Student: How does a small protein hold a surface where greasy side chains sit right beside charged ones? Oily groups want to be covered, while charges want a partner or water. The target here is a bacterial cupin 2 conserved barrel domain-containing protein, and the binder is an 84-residue minibinder.

Target sequence: MDPIPLSEGHESGNTGDTPIELLWVTLKDDAPLAPDVDHAEQTYPNIPLELLLENDRVIVQRFQIEPGEWEGIHLHPGNQLYIHIQGGIWSERRGGEQLDPSPFSETGSVGWMDPVTLSEGHESGNTGNTTIDLIWVTLK
Starting binder sequence: KLVTINFPKPANLNLEKGPSVVKISSEDGDLEAFLQLNPKGTLNVTVPEKDAEKVLKIVDEVIDKVKAGDEIILTKKGVKIKRR

This is the structural model for those sequences.
């Protein structure tokens, strides 16, 4: 929770018999977030998201989207980053018009999302053949 | 805060599989939304909570008249449908 100063000499190890794979997200104390947007939970009309964590700095949510499923037209609140627990192929629609397909998103990949308004008519969908499993981290 | 409003699909509205949408807007540009067919076969729209009641009234007034690709425009004189 709080930073651990080096003077305390902390060390952690894997005492199990399987590899541990993890990502660290370190929050900087700099520049204010995007103005004039709602710094709130991500929502999709068609896909439920599970709330994993909320504190003063972040909202963390997870969802799965199966082949052929589409989120429904939505916005992206605040500034966000995403983490692919399992990757796949995304496509985008704007106002109902499907754009060129996205490249394959790899498992473990991450990215940054600037806010997206409802007026863009944006939604994404899984046009691949594997389940996509993704975490959103929304900055407050 | 966003809310999603669902409407029964009118029997005479023939939407194909995929992203059939109807844009909802106001002349002053303060309202923009999209009415679309969801996977369960109803029409839905997602809007800010402050706009929900207005959008409900607009859609309820014209839902039986809209076609895929139409635009619903709120004017000072009422609701109009702009055909594609």
């Amino acid at each position: 929770m709080d930073p651990i100063p080096l003077s305390e000499g902390h060390e952690s190890g894997n005492t199990g018999d399987t590899p541990i794979e993890l990502l660290w997200v370190t929050l900087k104390d700099d520049a204010p977030l995007a103005p004039d947007v709602d710094h709130a939970e991500q929502t999709y009309p068609n896909i439920p998201l599970e709330l994993l964590l909320e504190n003063d700095r972040v909202i963390v949510q997870r969802f799965q989207i199966e082949p052929g499923e589409w989120e429904g037209i939505h916005l992206h609140p605040g500034n966000q980053l995403y983490i692919h627990i399992q990757g796949g192929i995304w496509s985008e629609r704007r106002g109902g018009e499907q754009l060129d397909p996205s490249p394959f998103s790899e498992t473990g990949s991450v990215g940054w999302m600037d806010p997206v308004t409802l007026s863009e008519g944006h939604e994404s969908g899984n046009t691949g053949n594997t389940t996509i499993d993704l975490i959103w981290v929304t900055l407050k | 805060k966003l809310v999603t409003i669902n409407f029964p699909k009118p029997a005479n509205l023939n939407l194909e599989k995929g992203p059939s949408v109807v844009k909802i807007s106001s002349e002053d540009g303060d309202l923009e939304a999209f009415l679309q067919l969801n996977p369960k076969g109803t029409l839905n729209v997602t809007v800010p909570e402050k706009d929900a009641e207005k959008v409900l009234k607009i859609v309820d007034e014209v839902i039986d008249k809209v076609k895929a690709g139409d635009e619903i425009i709120l004017t000072k004189k009422g609701v109009k449908i702009k055909r594609r």

Tutor: That mixture is the whole problem. On the target, Ile73, Leu75, Leu118 and Pro45 offer greasy surface, Trp70 a broad aromatic face, and Arg93, Glu69 and Glu123 charge. Every structure and every binding effect we discuss is computed, not measured. The starting binder has no trustworthy modelled placement on the target, so its contacts can't be read at first.

Student: Round one is Glu32→Tyr, on the binder's third strand. With no reliable placement, we can't say what Glu32 touches. How would you summarise the consequence for binding?

Tutor: Predicted binding is unaltered, and the start remains the incumbent. The tyrosine version has no dependable placement either, so the contacts can't explain the result.

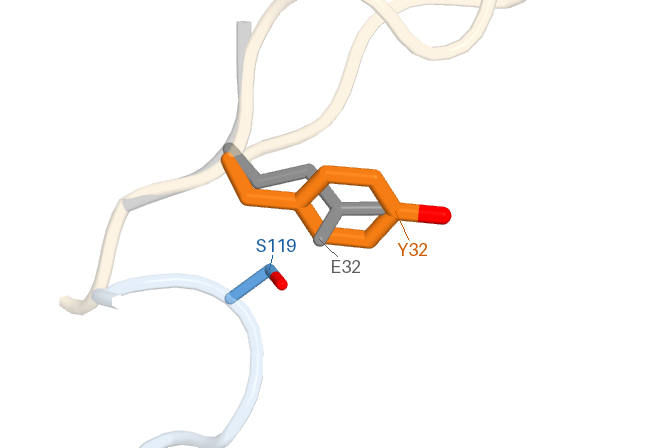
Glu32→Tyr in close-up, with the target's Ser119; in all close-ups the old side chain is gray, the new one orange and the target's residues blue. Each close-up shows one of several predicted models, with close polar atoms joined by dashes; the discussion ignores those that don't recur across predictions.

Student: Next is Pro48→Phe, on the binder's fourth strand. Proline's contacts are equally unreadable. What change in affinity is expected?

Tutor: An increase is predicted, so Phe48 is carried forward in a new incumbent. It now lies against the target's His39, Leu75 and Leu118. A likely reason is that a large aromatic ring covers greasy surface that proline could not.

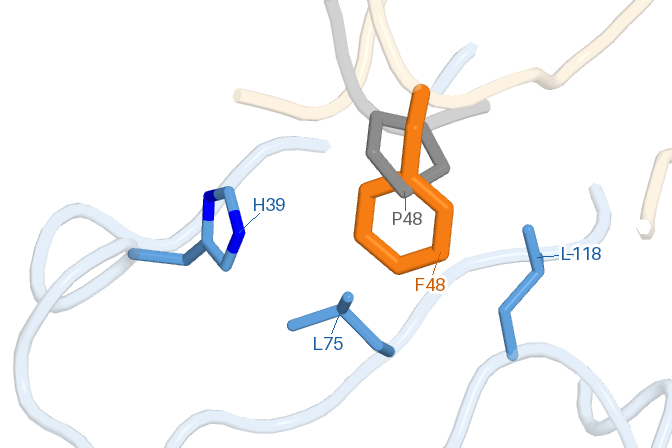
Pro48→Phe in close-up, with the target's His39, Leu75 and Leu118.

Student: Now Pro19→Ser, in a binder loop. Pro19 only grazes the target's Gly96. Could serine give a tighter hold?

Tutor: No, the predicted hold stays similar, and the incumbent keeps Pro19. Serine grazes Gly96 just as lightly. Presumably so slight a contact leaves little to gain or lose.

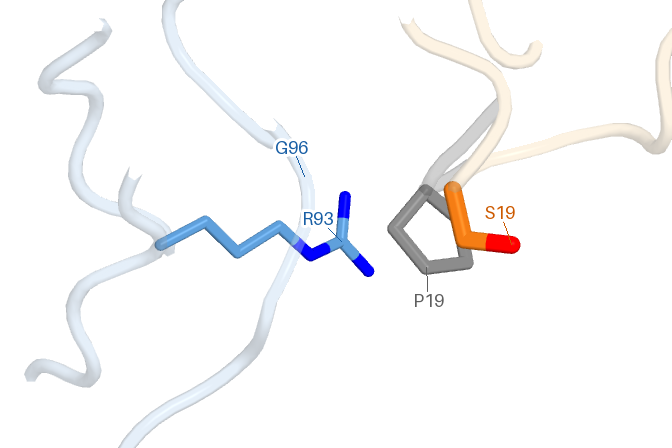
Pro19→Ser in close-up, with the target's Arg93 and Gly96.

Student: Back to position 48 with Phe48→Val. The phenylalanine covers His39, Leu75 and Leu118. What does valine do to binding?

Tutor: Binding is predicted to be greatly reduced, so Phe48 stays. The model no longer finds a reliable placement. Valine is greasy too, but much smaller, and probably can't fill the same space.

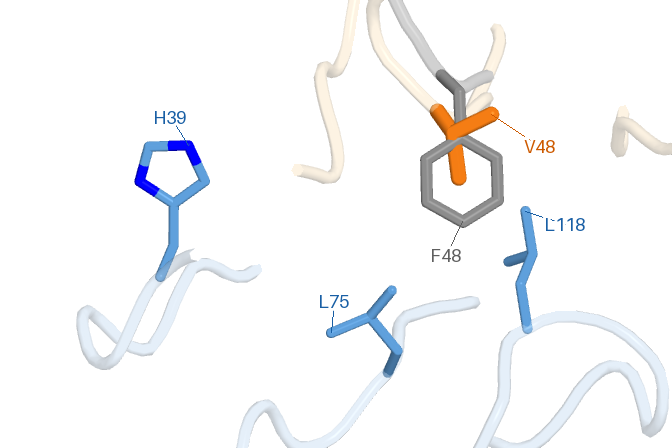
Phe48→Val in close-up, with the target's His39, Leu75 and Leu118.

Student: Pro39→Glu is next, in the loop after the binder's third strand. Pro39 just brushes the target's Asn46. What affinity change is expected?

Tutor: An increase is predicted, and Glu39 joins Phe48 in the incumbent. Glu39 forms a salt bridge with the target's Arg93 and rests against Trp70. Nearby, the binder's Asn38 gains a hydrogen bond to Asn46, Lys40 settles against Glu69, and Thr46 meets Pro45. The new negative charge opposite Arg93 is the likeliest cause.

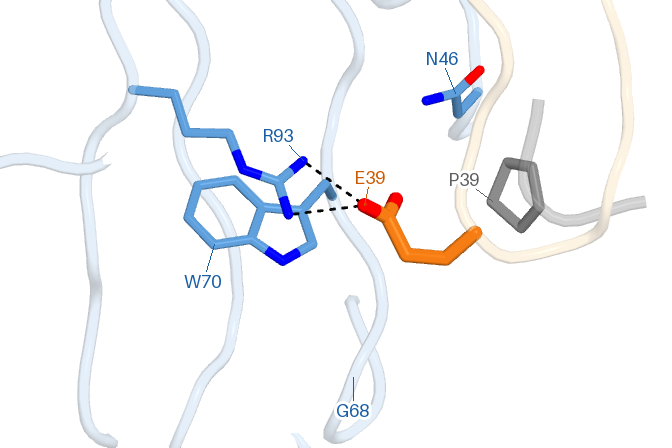
Pro39→Glu in close-up, with the target's Asn46, Gly68, Trp70 and Arg93.

Student: Then the neighbouring loop residue, Lys40→Asp. Lys40 lies against the target's Glu69 and forms a salt bridge with it. Could aspartate hold tighter?

Tutor: No, a looser hold is predicted, and Lys40 stays. Asp40 has no lasting contact with the target, and the binder's Thr46 also loses Pro45. The replacement puts a negative charge near a negative Glu69, which probably repels it.

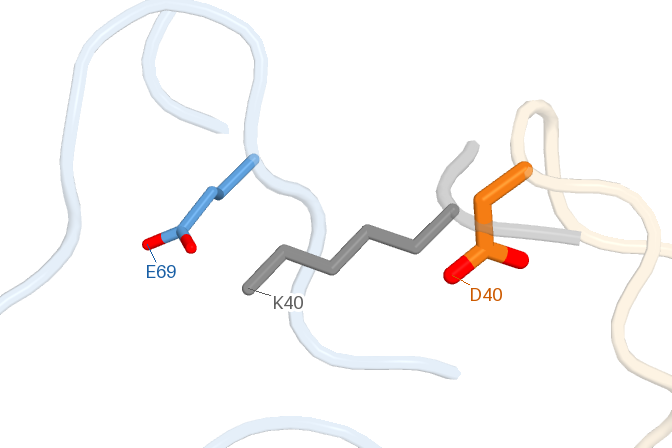
Lys40→Asp in close-up, with the target's Glu69.

Student: Another try at position 48: Phe48→Leu, again replacing the ring that covers His39, Leu75 and Leu118. What is the consequence?

Tutor: Reduced binding is predicted, though the drop is smaller than valine's, and the incumbent stands. Leu48 makes only light contact with Leu75 and Leu118 and misses His39. Leucine is greasy but lacks the ring's breadth, which seems to matter here.

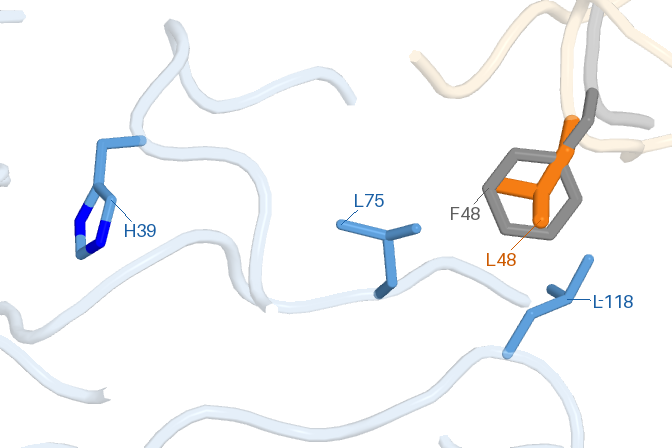
Phe48→Leu in close-up, with the target's His39, Leu75 and Leu118.

Student: Val21→Leu now, on the binder's second strand. Val21 sits against the target's Ile73, Gly95 and Gly96. What happens to affinity?

Tutor: A decrease is predicted, so Val21 remains. Leu21 keeps Ile73 and Gly95 but loses Gly96, and Thr46 again loses Pro45. The extra bulk may fit poorly in a space that suits valine.

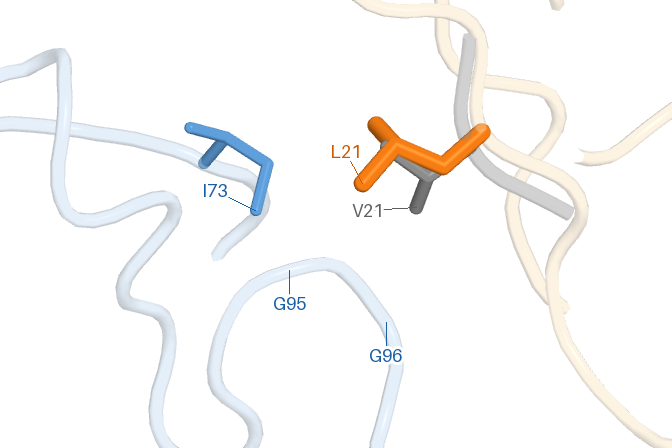
Val21→Leu in close-up, with the target's Ile73, Gly95 and Gly96.

Student: Next, Gln36→Val on the third strand. Gln36 hydrogen-bonds to the backbone of the target's Ile73, lies against that residue, and hydrogen-bonds to Glu123. Could valine tighten the hold?

Tutor: No, the predicted hold stays similar, and the incumbent keeps Gln36. Val36 can make neither hydrogen bond and only skims Ile73. Elsewhere, Lys40 loses its packing against Glu69, Asn44 its hydrogen bond to Asn46, and Thr46 its touch on Pro45. With so much lost, the contacts don't explain why the prediction holds steady.

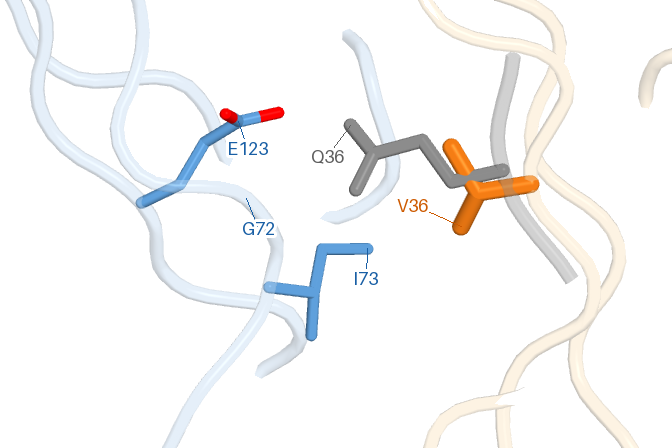
Gln36→Val in close-up, with the target's Gly72, Ile73 and Glu123.

Student: Glu39→Tyr revisits the loop. Glu39 pairs with Arg93 and rests on Trp70, and tyrosine might stack on that tryptophan. How does binding respond?

Tutor: It is predicted to be greatly reduced, so Glu39 stays. No dependable placement survives. Tyrosine brings an aromatic ring but no negative charge for Arg93, and that loss is the probable cause.

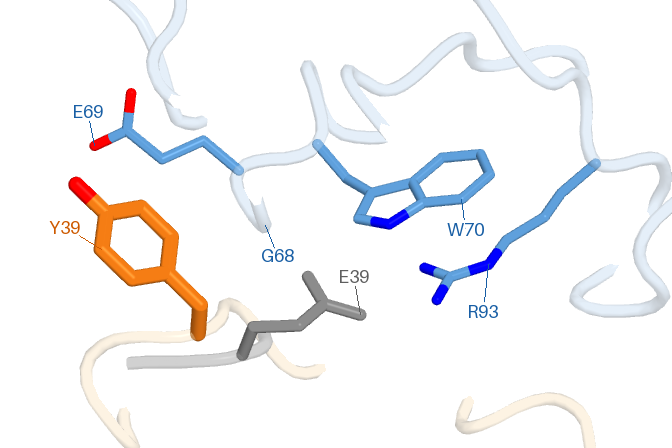
Glu39→Tyr in close-up, laid onto the earlier design's pose, with the target's Gly68, Glu69, Trp70 and Arg93.

Student: Val21→Asn returns to the second strand, where valine meets Ile73, Gly95 and Gly96. What change in affinity do you expect?

Tutor: A large decrease is predicted, and the incumbent is unchanged. Asn21 still touches Ile73 but neither glycine, and Phe48 loses His39. Asparagine is close to valine in size but polar, so it is probably a poor partner for greasy Ile73.

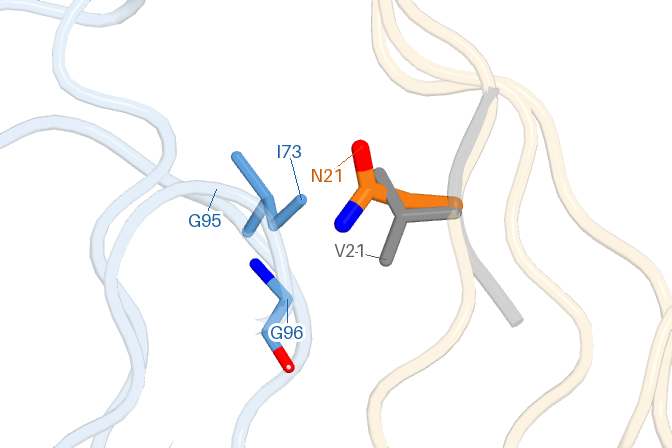
Val21→Asn in close-up, with the target's Ile73, Gly95 and Gly96.

Student: Thr46→Ile is on the fourth strand, where Thr46 sits against the target's Pro45. Does isoleucine give a tighter hold?

Tutor: Yes, a much tighter hold is predicted, and Ile46 joins Phe48 and Glu39 in the incumbent. Ile46 keeps Pro45 and adds Ile73. Lys40 loses its packing on Glu69, and Asn44 its hydrogen bond to Asn46, yet the prediction still improves. A larger, greasier side chain between two greasy target residues is the plausible reason.

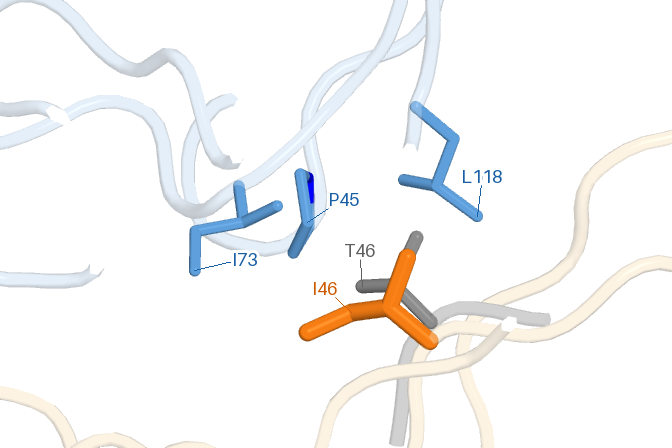
Thr46→Ile in close-up, with the target's Pro45, Ile73 and Leu118.

Student: Gln36→Arg now. In the incumbent, Gln36 still has both hydrogen bonds, to the backbone of Ile73 and to Glu123, and its packing on Ile73. What does arginine do to binding?

Tutor: Binding is predicted to fall sharply, so Gln36 stays. The reliable placement disappears. A positive charge might have suited Glu123, so charge alone doesn't account for this; arginine's greater length may simply not fit.

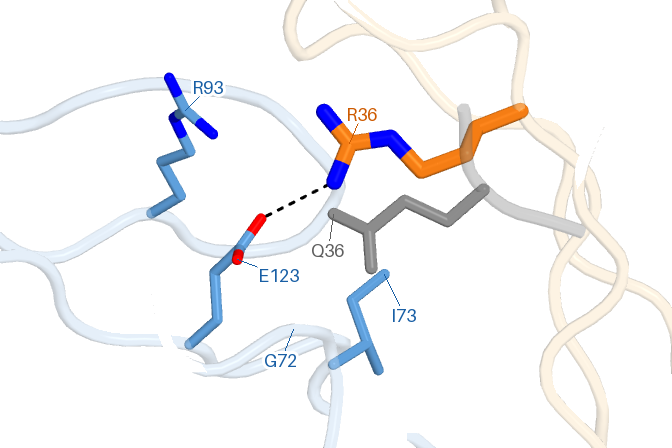
Gln36→Arg in close-up, with the target's Gly72, Ile73, Arg93 and Glu123.

Student: Asn38→Gln is a subtle one, at the end of the third strand. Asn38 packs against the target's Asn46 and hydrogen-bonds to it. What is the expected affinity change?

Tutor: A decrease is predicted, and Asn38 is kept. Gln38 retains both contacts with Asn46, but Glu39 loses its packing on Trp70 and Lys40 its salt bridge with Glu69. The chemical group is the same, so the added length is the likely disturbance.

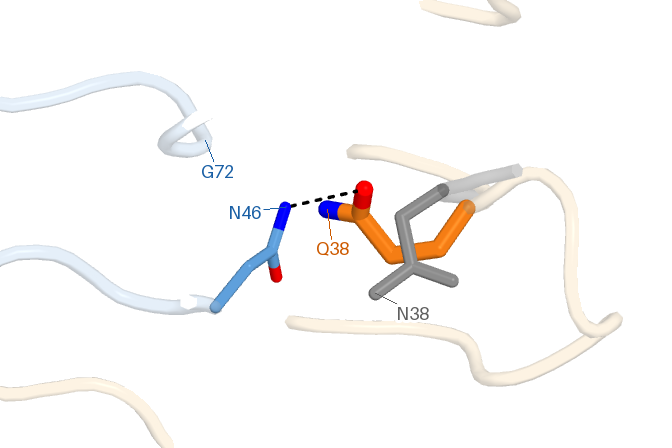
Asn38→Gln in close-up, with the target's Asn46 and Gly72.

Student: Phe34→Ile, also on the third strand. Phe34 covers the target's Ile73, Leu118, Ser119 and Gly121. Could isoleucine hold better?

Tutor: No, the predicted hold is looser, and Phe34 stays. Ile34 reaches only Ile73 and Leu118. Pro19 gains Gly96, but Val21 loses Gly96, Ile46 loses Ile73, and Phe48 loses Leu118. Isoleucine is greasy but smaller than the ring, and probably covers too little.

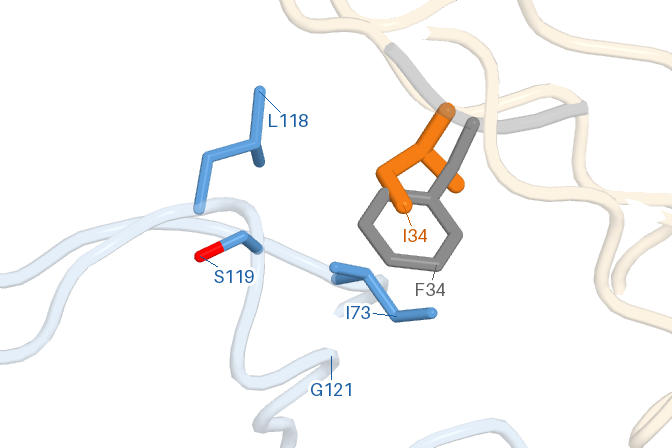
Phe34→Ile in close-up, with the target's Ile73, Leu118, Ser119 and Gly121.

Student: Asp28→Glu is in a binder loop, and Asp28 has no lasting contact with the target. What is the consequence?

Tutor: Predicted binding is unaltered, and the incumbent stands. Glu28 makes no lasting contact either. The charge is the same and the site is out of reach, so little change is understandable.

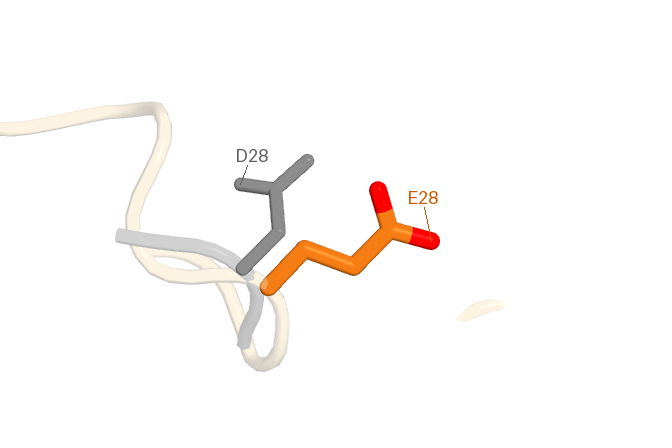
Asp28→Glu in close-up, with no target residue near enough to be drawn.

Student: Pro19→Ala goes back to the other loop. In the incumbent, Pro19 now rests against the target's Arg93. How might affinity change?

Tutor: Hardly at all, by prediction, and Pro19 stays. Ala19 gives up Arg93 and only grazes Gly96. As with serine, this position seems to contribute little.

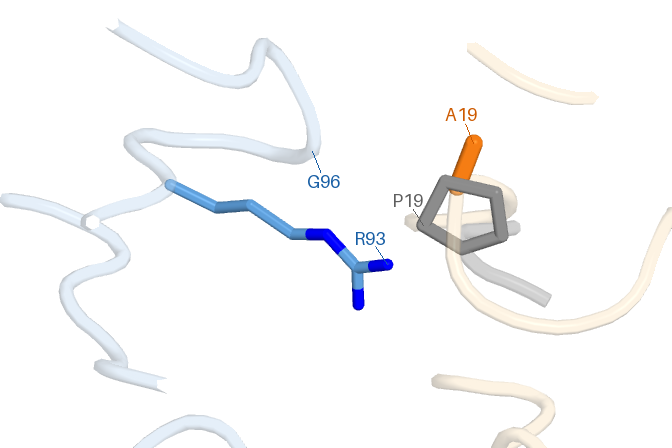
Pro19→Ala in close-up, with the target's Arg93 and Gly96.

Student: Gln36→Val comes up again, this time with Ile46 in place. Gln36 has the same two hydrogen bonds and the same packing on Ile73. Could valine tighten the hold now?

Tutor: No, a looser hold is predicted, and Gln36 is kept. Val36 skims Ile73, and Asn38 loses its packing on Asn46. The lost hydrogen bonds are a reasonable cause, but the earlier neutral result with Thr46 leaves doubt about how much they matter.

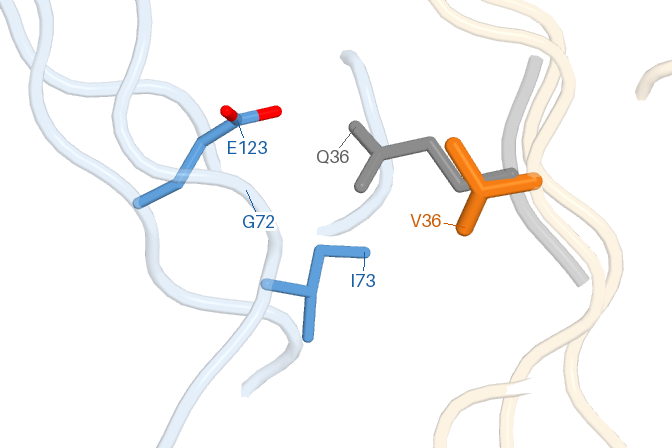
Gln36→Val in close-up, in the Ile46 background, with the target's Gly72, Ile73 and Glu123.

Student: Lys1→Thr is at the binder's very start, where Lys1 brushes the target's His39. What does threonine do?

Tutor: Binding is predicted to be unaltered, so the incumbent keeps Lys1. Thr1 has no lasting contact, and so faint a touch was probably worth little.

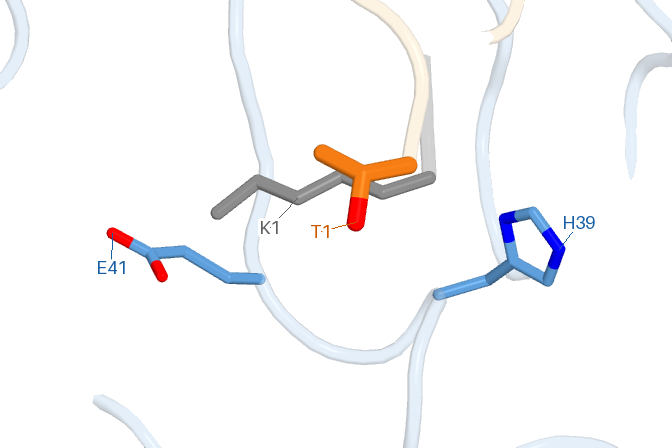
Lys1→Thr in close-up, with the target's His39 and Glu41.

Student: Which design finishes as the best?

Tutor: The incumbent with Pro48→Phe/Pro39→Glu/Thr46→Ile. It is predicted to bind far better than the start, and its modelled placement is now a confident one.

Final binder sequence: KLVTINFPKPANLNLEKGPSVVKISSEDGDLEAFLQLNEKGTLNVIVFEKDAEKVLKIVDEVIDKVKAGDEIILTKKGVKIKRR

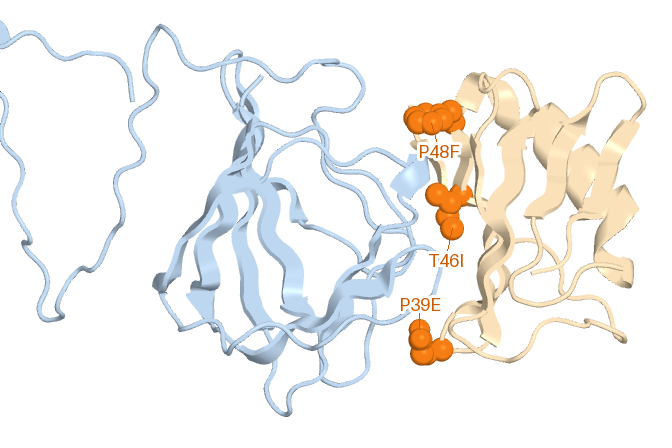
The whole final complex, target pale blue and binder pale orange, with the side chains that differ from the start as orange spheres.

Student: So what does this target want from a binder?

Tutor: The predictions favor a greasy core with matched charges at its edge. Position 48 wants a broad aromatic ring over Leu75 and Leu118, since proline, valine and leucine all fare worse. Position 34 likewise favors phenylalanine over isoleucine. Position 46 favors isoleucine against Pro45 and Ile73, and position 21 a compact greasy valine, neither longer nor polar.

At the edge, position 39 wants a negative charge for Arg93, and position 40 a positive one for Glu69. Position 38 prefers asparagine to the longer glutamine. Position 36 favors glutamine: arginine looks clearly harmful, while valine's cost depends on the background.

What to avoid, then, is shrinking the rings, putting a polar group at position 21, or setting like charges face to face. Positions 1, 19 and 28 appear tolerant of the replacements tried. Position 32 remains open, because its one replacement was tried before any reliable placement existed.